# Editing a nanobody against a hexapeptide repeat protein

Target, a bacterial transferase hexapeptide repeat protein from Bacillota: MCNYDNVILDIAPVTIGNHCMLATHVQIYSAYHPLDPAGREAFIGLGKPVTLGDDVWVGGGSVILPGVTLGNNVIVGANSTVTKSFGDNVIIAGNPARILRENPNKFQK

Starting binder, a nanobody (VHH): QVQLVESGGGVVQAGGSLRLSCAASGSDVIFLVMAWYRQAPGNVRRLVAAIDALDGDTNYEDSVRGRFTISRDNAENTVSLQMNSLKPEDTAIYYCNVLWFNLRRREMESSWGQGTQVTVSS

The two are predicted to dock like this:
Amino acid sequence: MCNYDNVILDIAPVTIGNHCMLATHVQIYSAYHPLDPAGREAFIGLGKPVTLGDDVWVGGGSVILPGVTLGNNVIVGANSTVTKSFGDNVIIAGNPARILRENPNKFQK
Amino acid sequence: QVQLVESGGGVVQAGGSLRLSCAASGSDVIFLVMAWYRQAPGNVRRLVAAIDALDGDTNYEDSVRGRFTISRDNAENTVSLQMNSLKPEDTAIYYCNVLWFNLRRREMESSWGQGTQVTVSS
Repeated sequence: MCNYDNVILDIAPVTIGNHCMLATHVQIYSAYHPLDPAGREAFIGLGKPVTLGDDVWVGGGSVILPGVTLGNNVIVGANSTVTKSFGDNVIIAGNPARILRENPNKFQK
Repeated sequence: QVQLVESGGGVVQAGGSLRLSCAASGSDVIFLVMAWYRQAPGNVRRLVAAIDALDGDTNYEDSVRGRFTISRDNAENTVSLQMNSLKPEDTAIYYCNVLWFNLRRREMESSWGQGTQVTVSS
């Protein structure tokens, strides 16, 4: 029996839902790519998937790290670093990002 | 920058145990992966065990699975490798390795410890 539940070494997809908007210079890391040569060799083909739900807006200059899942209706402020997952209906920002407030539904005032 | 302080190596009889420890410190860093590698004389450095700093997922080389346990203390940013049922084949220099994101440079980087000798005698 192959050991399928331990590692996804060769797969690090980026999945983006409907009606998403990525501004300029947004970096989404689904792979581990350190700058140093020894680190690059050590992490070849390793990473974790990144998933953005529907109606996600990512401000310019923001970074999303491996393994992050953002839910639906999420706004990421400009120049933010998303280091962990966040659920639906939030506005997040900062370096590292934190919740600033709830993001109301599209029909809320 | 990330600084690493390794400890816990030494000489032990076959069947014995050792615990390696690596304390990582640095400002403006997000740790992504913490790992132990080892290098026996004349060989390349190979992964022994890794732990994802964000979700805690672990990965082990097949020859150590079930004998070694990697763990992390998030409050201290310390990664440990509990090595049980040691064999002479485990003799090597063990290196702590961390993959981290530099919040100021906005880039992914890695850091390596100086290495600690583990010697398992028959």

The site includes strand residues Gln27 and Tyr29, a loop carrying Tyr32 to Asp36, and helical residues Ala42, Phe43 and Leu46, followed by Lys48. Val63, Leu65, Thr81, Thr83, Asn95 and Pro96 extend it across further target loops. Residues are numbered sequentially along each chain, without an antibody numbering scheme.

All structures and binding effects here are computed estimates that only experiments could confirm. Each round edits the baseline, the best design so far, and is compared with it.

## Round 1: L32I

The binder's Leu32, in CDR1, only grazes the target's Leu65. With isoleucine there, the modelled interface deteriorates.

Ile32 packs against the target's Tyr32 and Leu65, but the pose shifts, and the binder's Leu99 and Phe101 lose contact with the target's Pro34 and Leu65, respectively. Isoleucine branches closer to the backbone than leucine does, which may suit this loop less well.

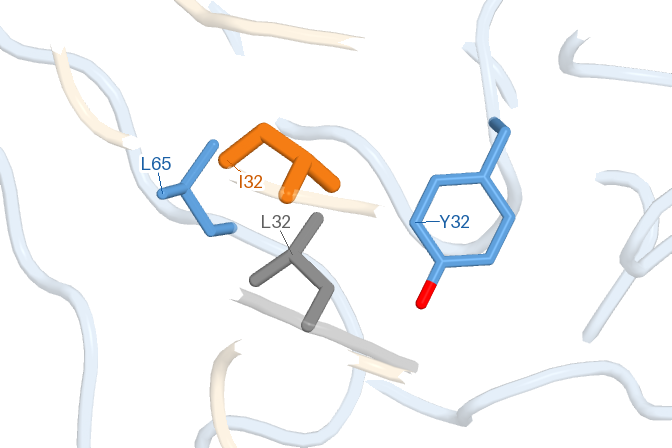
L32I beside the target's Tyr32 and Leu65, with the old side chain gray, the new one orange and target residues blue. Here and below, any dashes link polar atoms that lie close in one sampled model; the description keeps to bonds found in a majority of the models.

## Round 2: I30R/R106P/M108I

The binder's Ile30 rests on the target's Thr83. In CDR3, Arg106 hydrogen-bonds to the target's Thr81 and the backbone of Gly61 and Ser80, while Met108 lies against the target's Tyr29, Tyr32, His33, Pro34 and Pro66 and pairs backbones with Leu35. Computed binding goes down sharply.

The variant has no reliable pose. Proline cannot supply arginine's hydrogen bonds and constrains the backbone, but any of the three edits could be responsible.

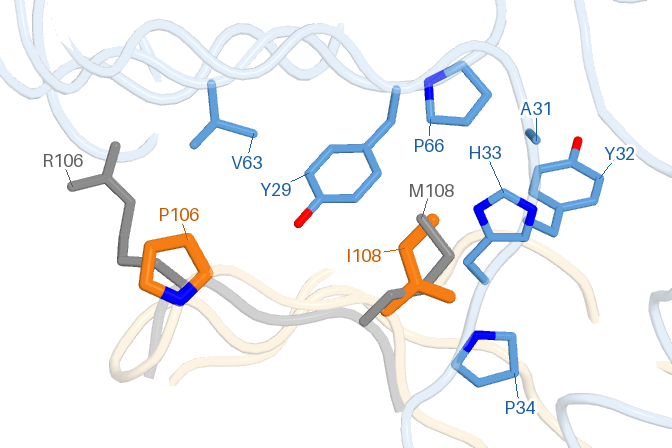
M108I and R106P, with the variant laid onto the earlier pose, near the target's Tyr29, Tyr32, His33 and Val63.

## Round 3: F101M

Phe101, in the binder's CDR3, packs against the target's Val63, Leu65 and Thr81. The methionine variant is expected to be a stronger binder and becomes the baseline.

Met101 only brushes those residues, but the pose shifts. The binder's Ile30, Leu32 and Val33 gain the target's Thr81, Tyr32 and Leu46, respectively, although some contacts elsewhere go, including a backbone hydrogen bond to the target's Asn95. A slim, flexible hydrophobic side chain may let CDR1 settle closer than the rigid ring does.

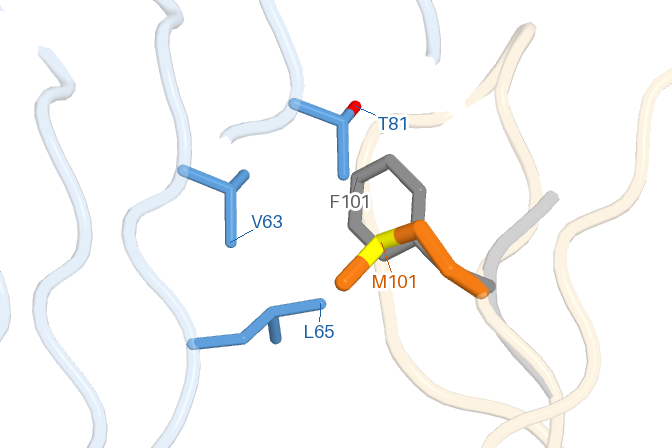
F101M, with the old binder laid onto the new pose, beside the target's Val63, Leu65 and Thr81.

## Round 4: L99G/M108L

In CDR3, Leu99 contacts the target's Tyr32 and Phe43, and Met108 contacts its Tyr29 and Tyr32. The modelled interaction gets weaker.

Gly99 makes no lasting contact, Leu108 trades the target's Tyr32 for His33, and the binder's Val33 loses the target's Phe43. Reduced cover for these aromatic rings is a plausible cause, though the edits cannot be separated.

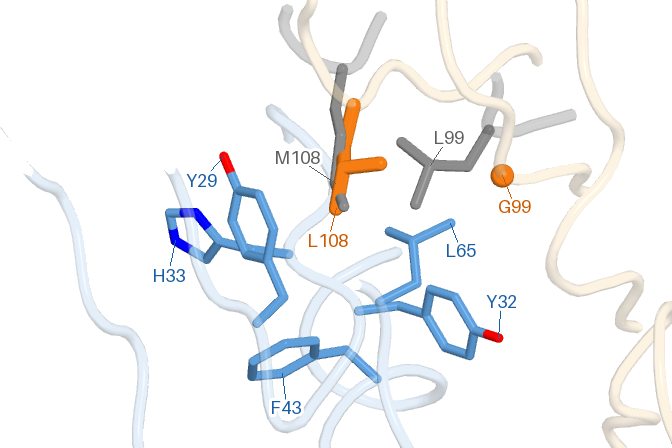
M108L and L99G among the target's Tyr29, Tyr32, His33 and Phe43.

## Round 5: L32I

In the current baseline, the binder's Leu32 packs against the target's Tyr32. Isoleucine is computed to be unfavorable here.

Ile32 keeps that contact and adds the target's Leu65, but its neighbor Val33 loses the target's Leu46. As in round 1, a local gain comes with a loss elsewhere, consistent with the altered branching disturbing how CDR1 sits.

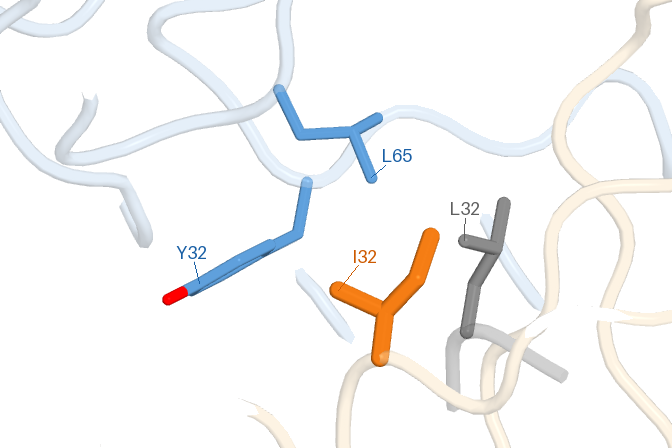
L32I next to the target's Tyr32 and Leu65.

## Round 6: N59W

Asn59, in the binder's CDR2, lies just within reach of the target's Ala42 and Gly45. Tryptophan leaves computed binding essentially unchanged, so the baseline stays.

Trp59 packs onto the target's Ala42. There is apparently room for a large ring, but so small a partner may offer it little surface to bury.

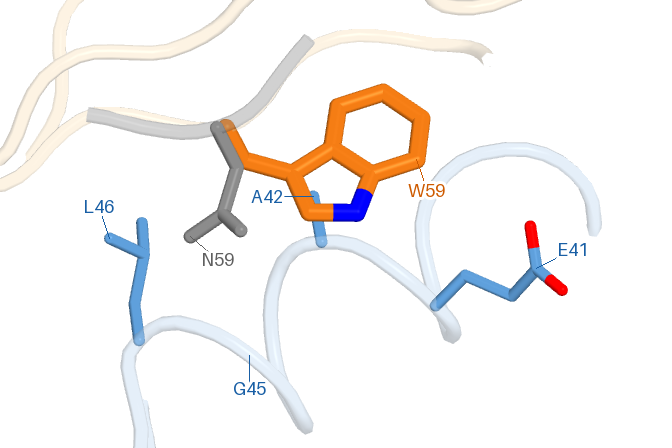
N59W near the target's Ala42, Gly45 and Leu46.

## Round 7: M101R

The binder's Met101 lightly contacts the target's Val63, Leu65 and Thr81. With arginine, computed binding goes down.

Arg101 packs on the target's Val63. Despite some gains elsewhere, the binder's Ile30, Val33 and Leu47 lose the target's Thr83, Phe43 and Ala42, respectively. Arginine is flexible too, but its charge is probably costly beside this largely nonpolar patch.

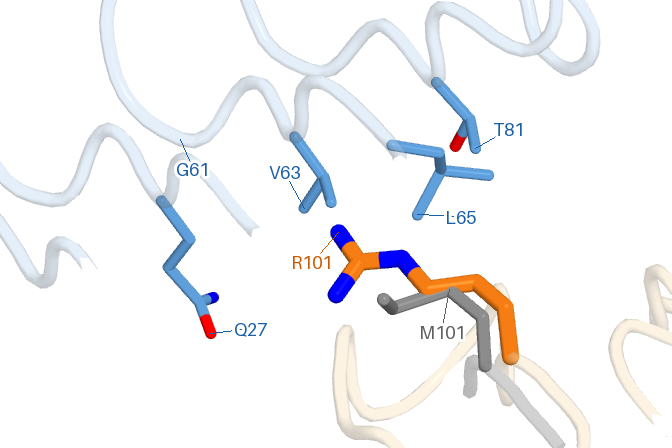
M101R beside the target's Val63, Leu65 and Thr81.

## Round 8: L32I/L54Y/L99F

Three binder leucines change: Leu32 touches the target's Tyr32, Leu54 in CDR2 its Thr83, and Leu99 its Tyr32 and Phe43. This variant is expected to be a much weaker binder.

No dependable pose emerges. L32I is already unfavorable alone, and two added rings may crowd the interface, but there are no contacts to test that idea against.

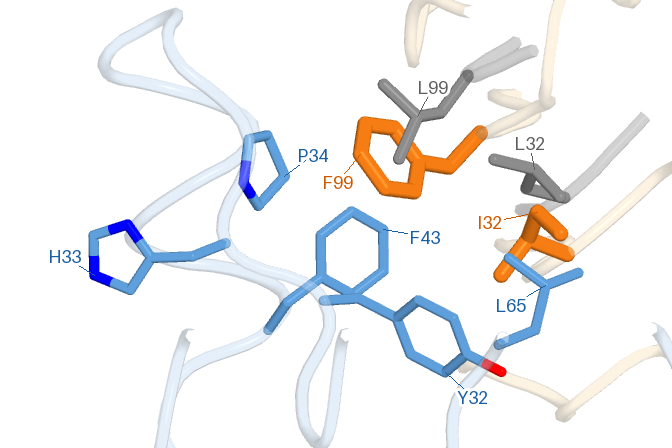
L99F and L32I with the target's Tyr32, Phe43 and Leu65.

## Round 9: I51F/T58W/L99R

The binder's Ile51 and Thr58, in CDR2, have no consistent target contact, whereas Leu99 sits against the target's Tyr32 and Phe43. The combination is computed to be strongly unfavorable.

Its placement on the target is uncertain. Arginine could put a charge into a hydrophobic contact, or the bulky CDR2 replacements could disturb the nanobody's own packing.

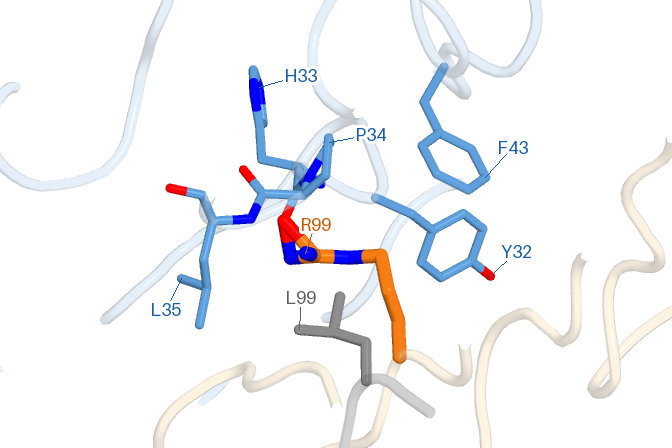
L99R near the target's Tyr32, Pro34 and Phe43.

## Round 10: L99Q

The binder's Leu99, between the target's Tyr32 and Phe43, now changes alone. The modelled interface deteriorates.

Gln99 keeps the target's Tyr32 and reaches Pro34 but gives up Phe43, and the binder's Asp57 stops packing on the target's Lys48. Glutamine is close to leucine in size, so its polar amide is the likely mismatch for this aromatic surface.

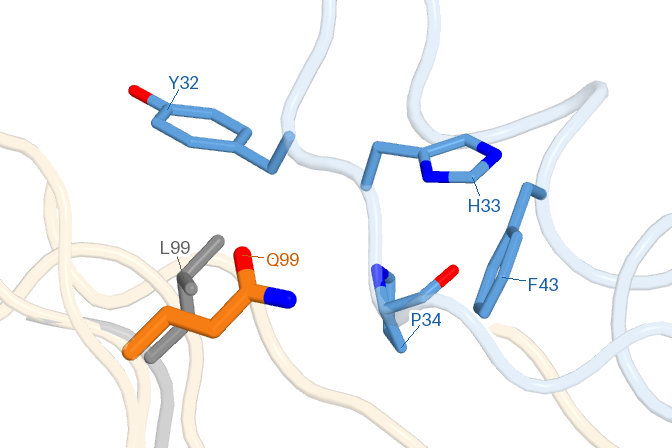
L99Q beside the target's Tyr32, Pro34 and Phe43.

## Round 11: D52A/N59W/W100F

In CDR2, Asp52 packs on the target's Tyr32 and forms a salt bridge with its Lys48, while Asn59 skims its Ala42 and Gly45. Trp100, in CDR3, has no regular target partner. The modelled interface improves, and all three edits are carried forward.

Ala52 lightly touches the target's Tyr32 and Leu46, Trp59 packs on its Ala42, and Phe100 still makes no lasting contact. The binder's Leu54, Leu99 and Trp112 gain the target's Leu65, His33 and Asp36, respectively. Removing a charge beside Tyr32 may outweigh the lost salt bridge. N59W alone is neutral, which points toward the other edits or the combination without singling one out.

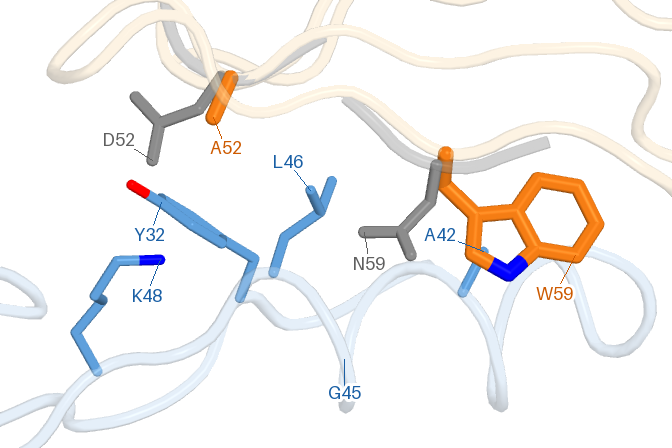
D52A and N59W with the target's Tyr32, Ala42, Leu46 and Lys48.

## Round 12: L32I/W59N/M101L

The binder's Leu32, Trp59 and Met101 contact the target's Tyr32, Ala42 and Val63, respectively. Changing them together makes the modelled interaction weaker.

Ile32 adds the target's Leu65, Asn59 hydrogen-bonds to the backbone of its Ala42, and Leu101 adds its Thr81. However, the binder's Ile30 loses the target's Thr83 and Pro96. L32I could account for the decline, so this says little about leucine at position 101.

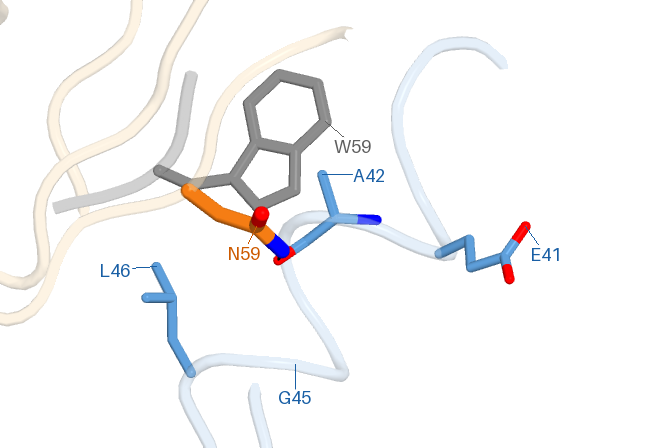
W59N near the target's Ala42, Gly45 and Leu46.

## Round 13: N97H/L103T

Asn97, at the base of the binder's CDR3, makes no sustained target contact, and Leu103 packs against the target's Thr81 and Asn95. Computed binding goes up, and this pair joins the baseline.

His97 reaches the target's Phe43, while Thr103 keeps only its Asn95. The binder's Ile30 also gains Asn95, and Arg106 moves a hydrogen bond from the target's Ser80 backbone to that of Asn79. Histidine's ring may add useful aromatic packing, and the smaller threonine may leave room for Ile30, but neither edit is tested alone.

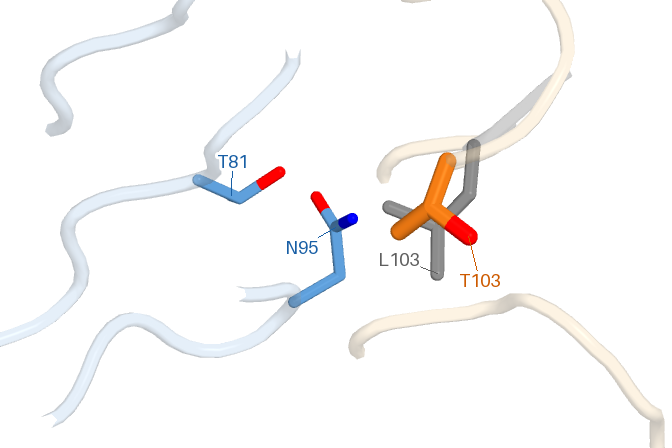
L103T beside the target's Thr81 and Asn95.

## Round 14: I30S/D55E

The binder's Ile30 now nestles among the target's Thr81, Thr83, Asn95 and Pro96, and Asp55 in CDR2 forms a salt bridge with its Lys48. The modelled interface deteriorates markedly.

Ser30 barely reaches the two threonines, and Glu55 touches the lysine without the salt bridge. Serine is probably too small and polar to replace isoleucine, while glutamate's extra length may misplace the charge. Either loss could contribute.

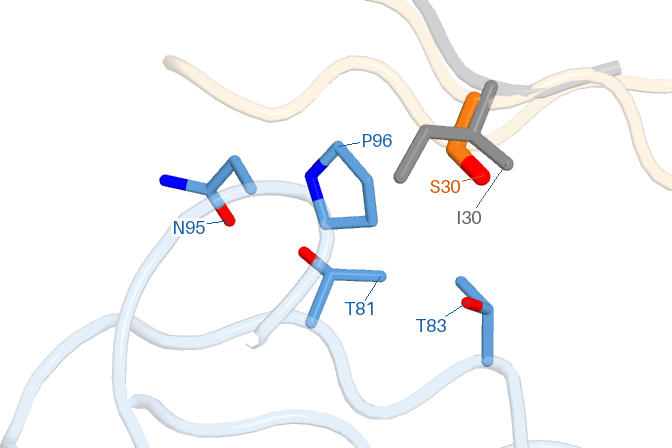
I30S among the target's Thr81, Thr83, Asn95 and Pro96.

## Round 15: A52L/L99F

The binder's Ala52 and Leu99 both pack on the target's Tyr32, and Leu99 also meets its Phe43. Enlarging both is computed to be highly unfavorable.

Leu52 adds the target's Leu46, but Phe99 leaves both rings for its His33. The binder's Val33 loses the target's Leu46, and Ile30 loses its Asn95. Both replacements are hydrophobic, so excess bulk around the target's Tyr32 is the likelier problem.

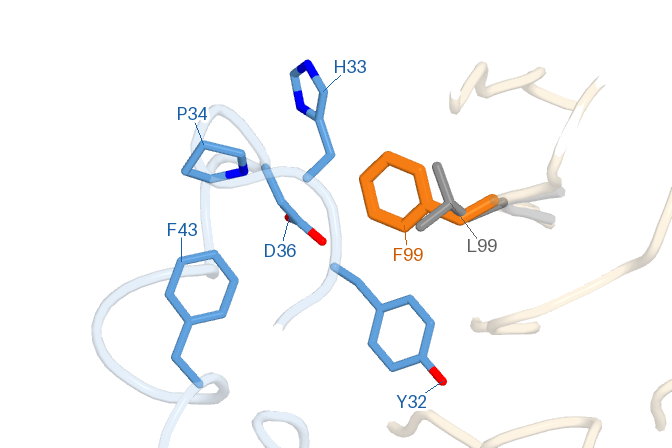
L99F near the target's Tyr32, His33 and Phe43.

## Round 16: I30F/A52G/D57E

The binder's Ile30 contacts the target's Thr81, Thr83, Asn95 and Pro96, Ala52 its Tyr32, and Asp57 its Lys48 through a salt bridge. Computed binding falls steeply.

Phe30 keeps only the target's Thr83 and picks up Leu65, while Gly52 loses its Tyr32 and merely grazes Leu46. Glu57 preserves the salt bridge and adds the target's Leu46. Lost packing at positions 30 and 52 therefore seems the more likely cause.

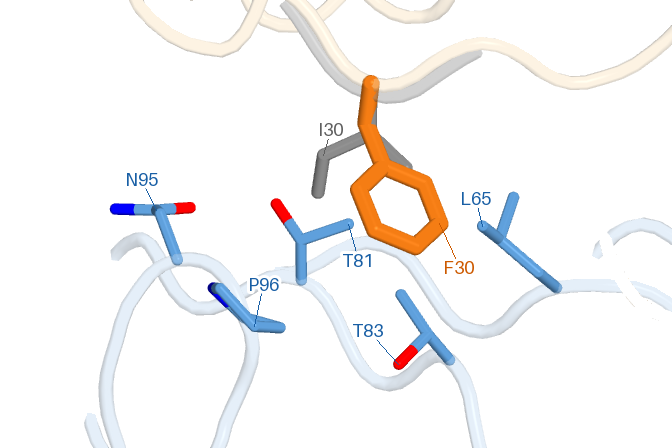
I30F with the target's Leu65, Thr81, Thr83, Asn95 and Pro96.

## Round 17: A52G/D57F/M101R

The binder's Ala52 rests on the target's Tyr32, Asp57 pairs with its Lys48, and Met101 packs on its Val63. The modelled interaction gets much weaker.

Gly52 loses stable contact, and Phe57 exchanges the salt bridge for packing on the target's Tyr32 and Leu46. Arg101 keeps the target's Val63 and hydrogen-bonds to its Gly61 backbone, but the binder's Ile30 loses the target's Thr83, as in round 7. The charge at 101 and the CDR2 losses may all contribute.

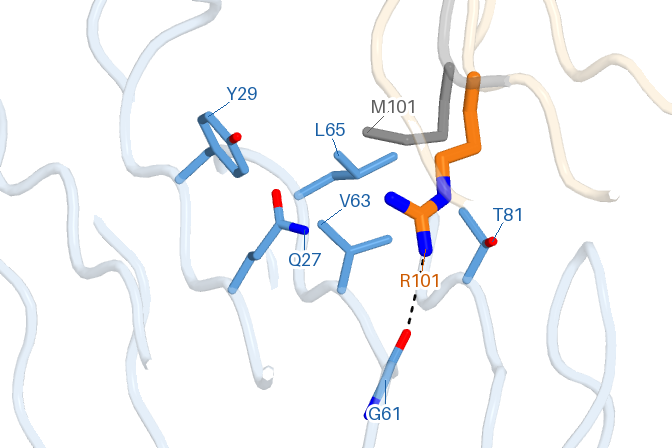
M101R near the target's Gly61, Val63 and Leu65.

## The final design

The best design is the round 13 baseline, carrying D52A/N59W/N97H/W100F/F101M/L103T. Its predicted interface is confident, and it is expected to be a far stronger binder than the starting nanobody.

Final sequence: QVQLVESGGGVVQAGGSLRLSCAASGSDVIFLVMAWYRQAPGNVRRLVAAIAALDGDTWYEDSVRGRFTISRDNAENTVSLQMNSLKPEDTAIYYCHVLFMNTRRREMESSWGQGTQVTVSS

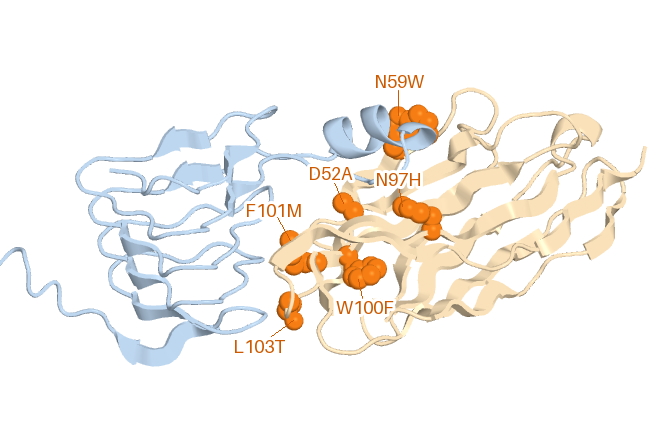
The whole final complex, with the target pale blue, the binder pale orange and side chains that differ from the start shown as orange spheres.

## What this target wants from a binder

The predictions favor closely fitted, mostly aliphatic side chains around the target's Tyr32 and Phe43. The binder's Leu32, Val33, Ala52, Leu99 and Met108 cover Tyr32, while Val33, Leu99 and His97 meet Phe43, supported by Ala35 and framework Leu47. Leucine is preferred to isoleucine at 32 and to glutamine at 99. Variants with glycine, phenylalanine or arginine at 99, or glycine or leucine at 52, also fare worse, though always alongside other edits.

Across the target's Thr81, Thr83, Asn95 and Pro96, the predictions favor a medium-sized hydrophobic residue, the binder's Ile30, with Thr103 nearby. Beside the target's Val63, flexible, uncharged Met101 does better than phenylalanine or arginine. The binder's position 59 accepts asparagine or tryptophan.

The best model also keeps polar anchors: the binder's Asp55 and Asp57 pair with the target's Lys48, and Arg106 hydrogen-bonds to its Gln27, Gly61, Asn79 and Asn95, although none is tested alone. The predictions argue against crowding or hollowing out the packing around the target's Tyr32, placing polar groups on its nonpolar patches, and gaining a local contact at the expense of those nearby.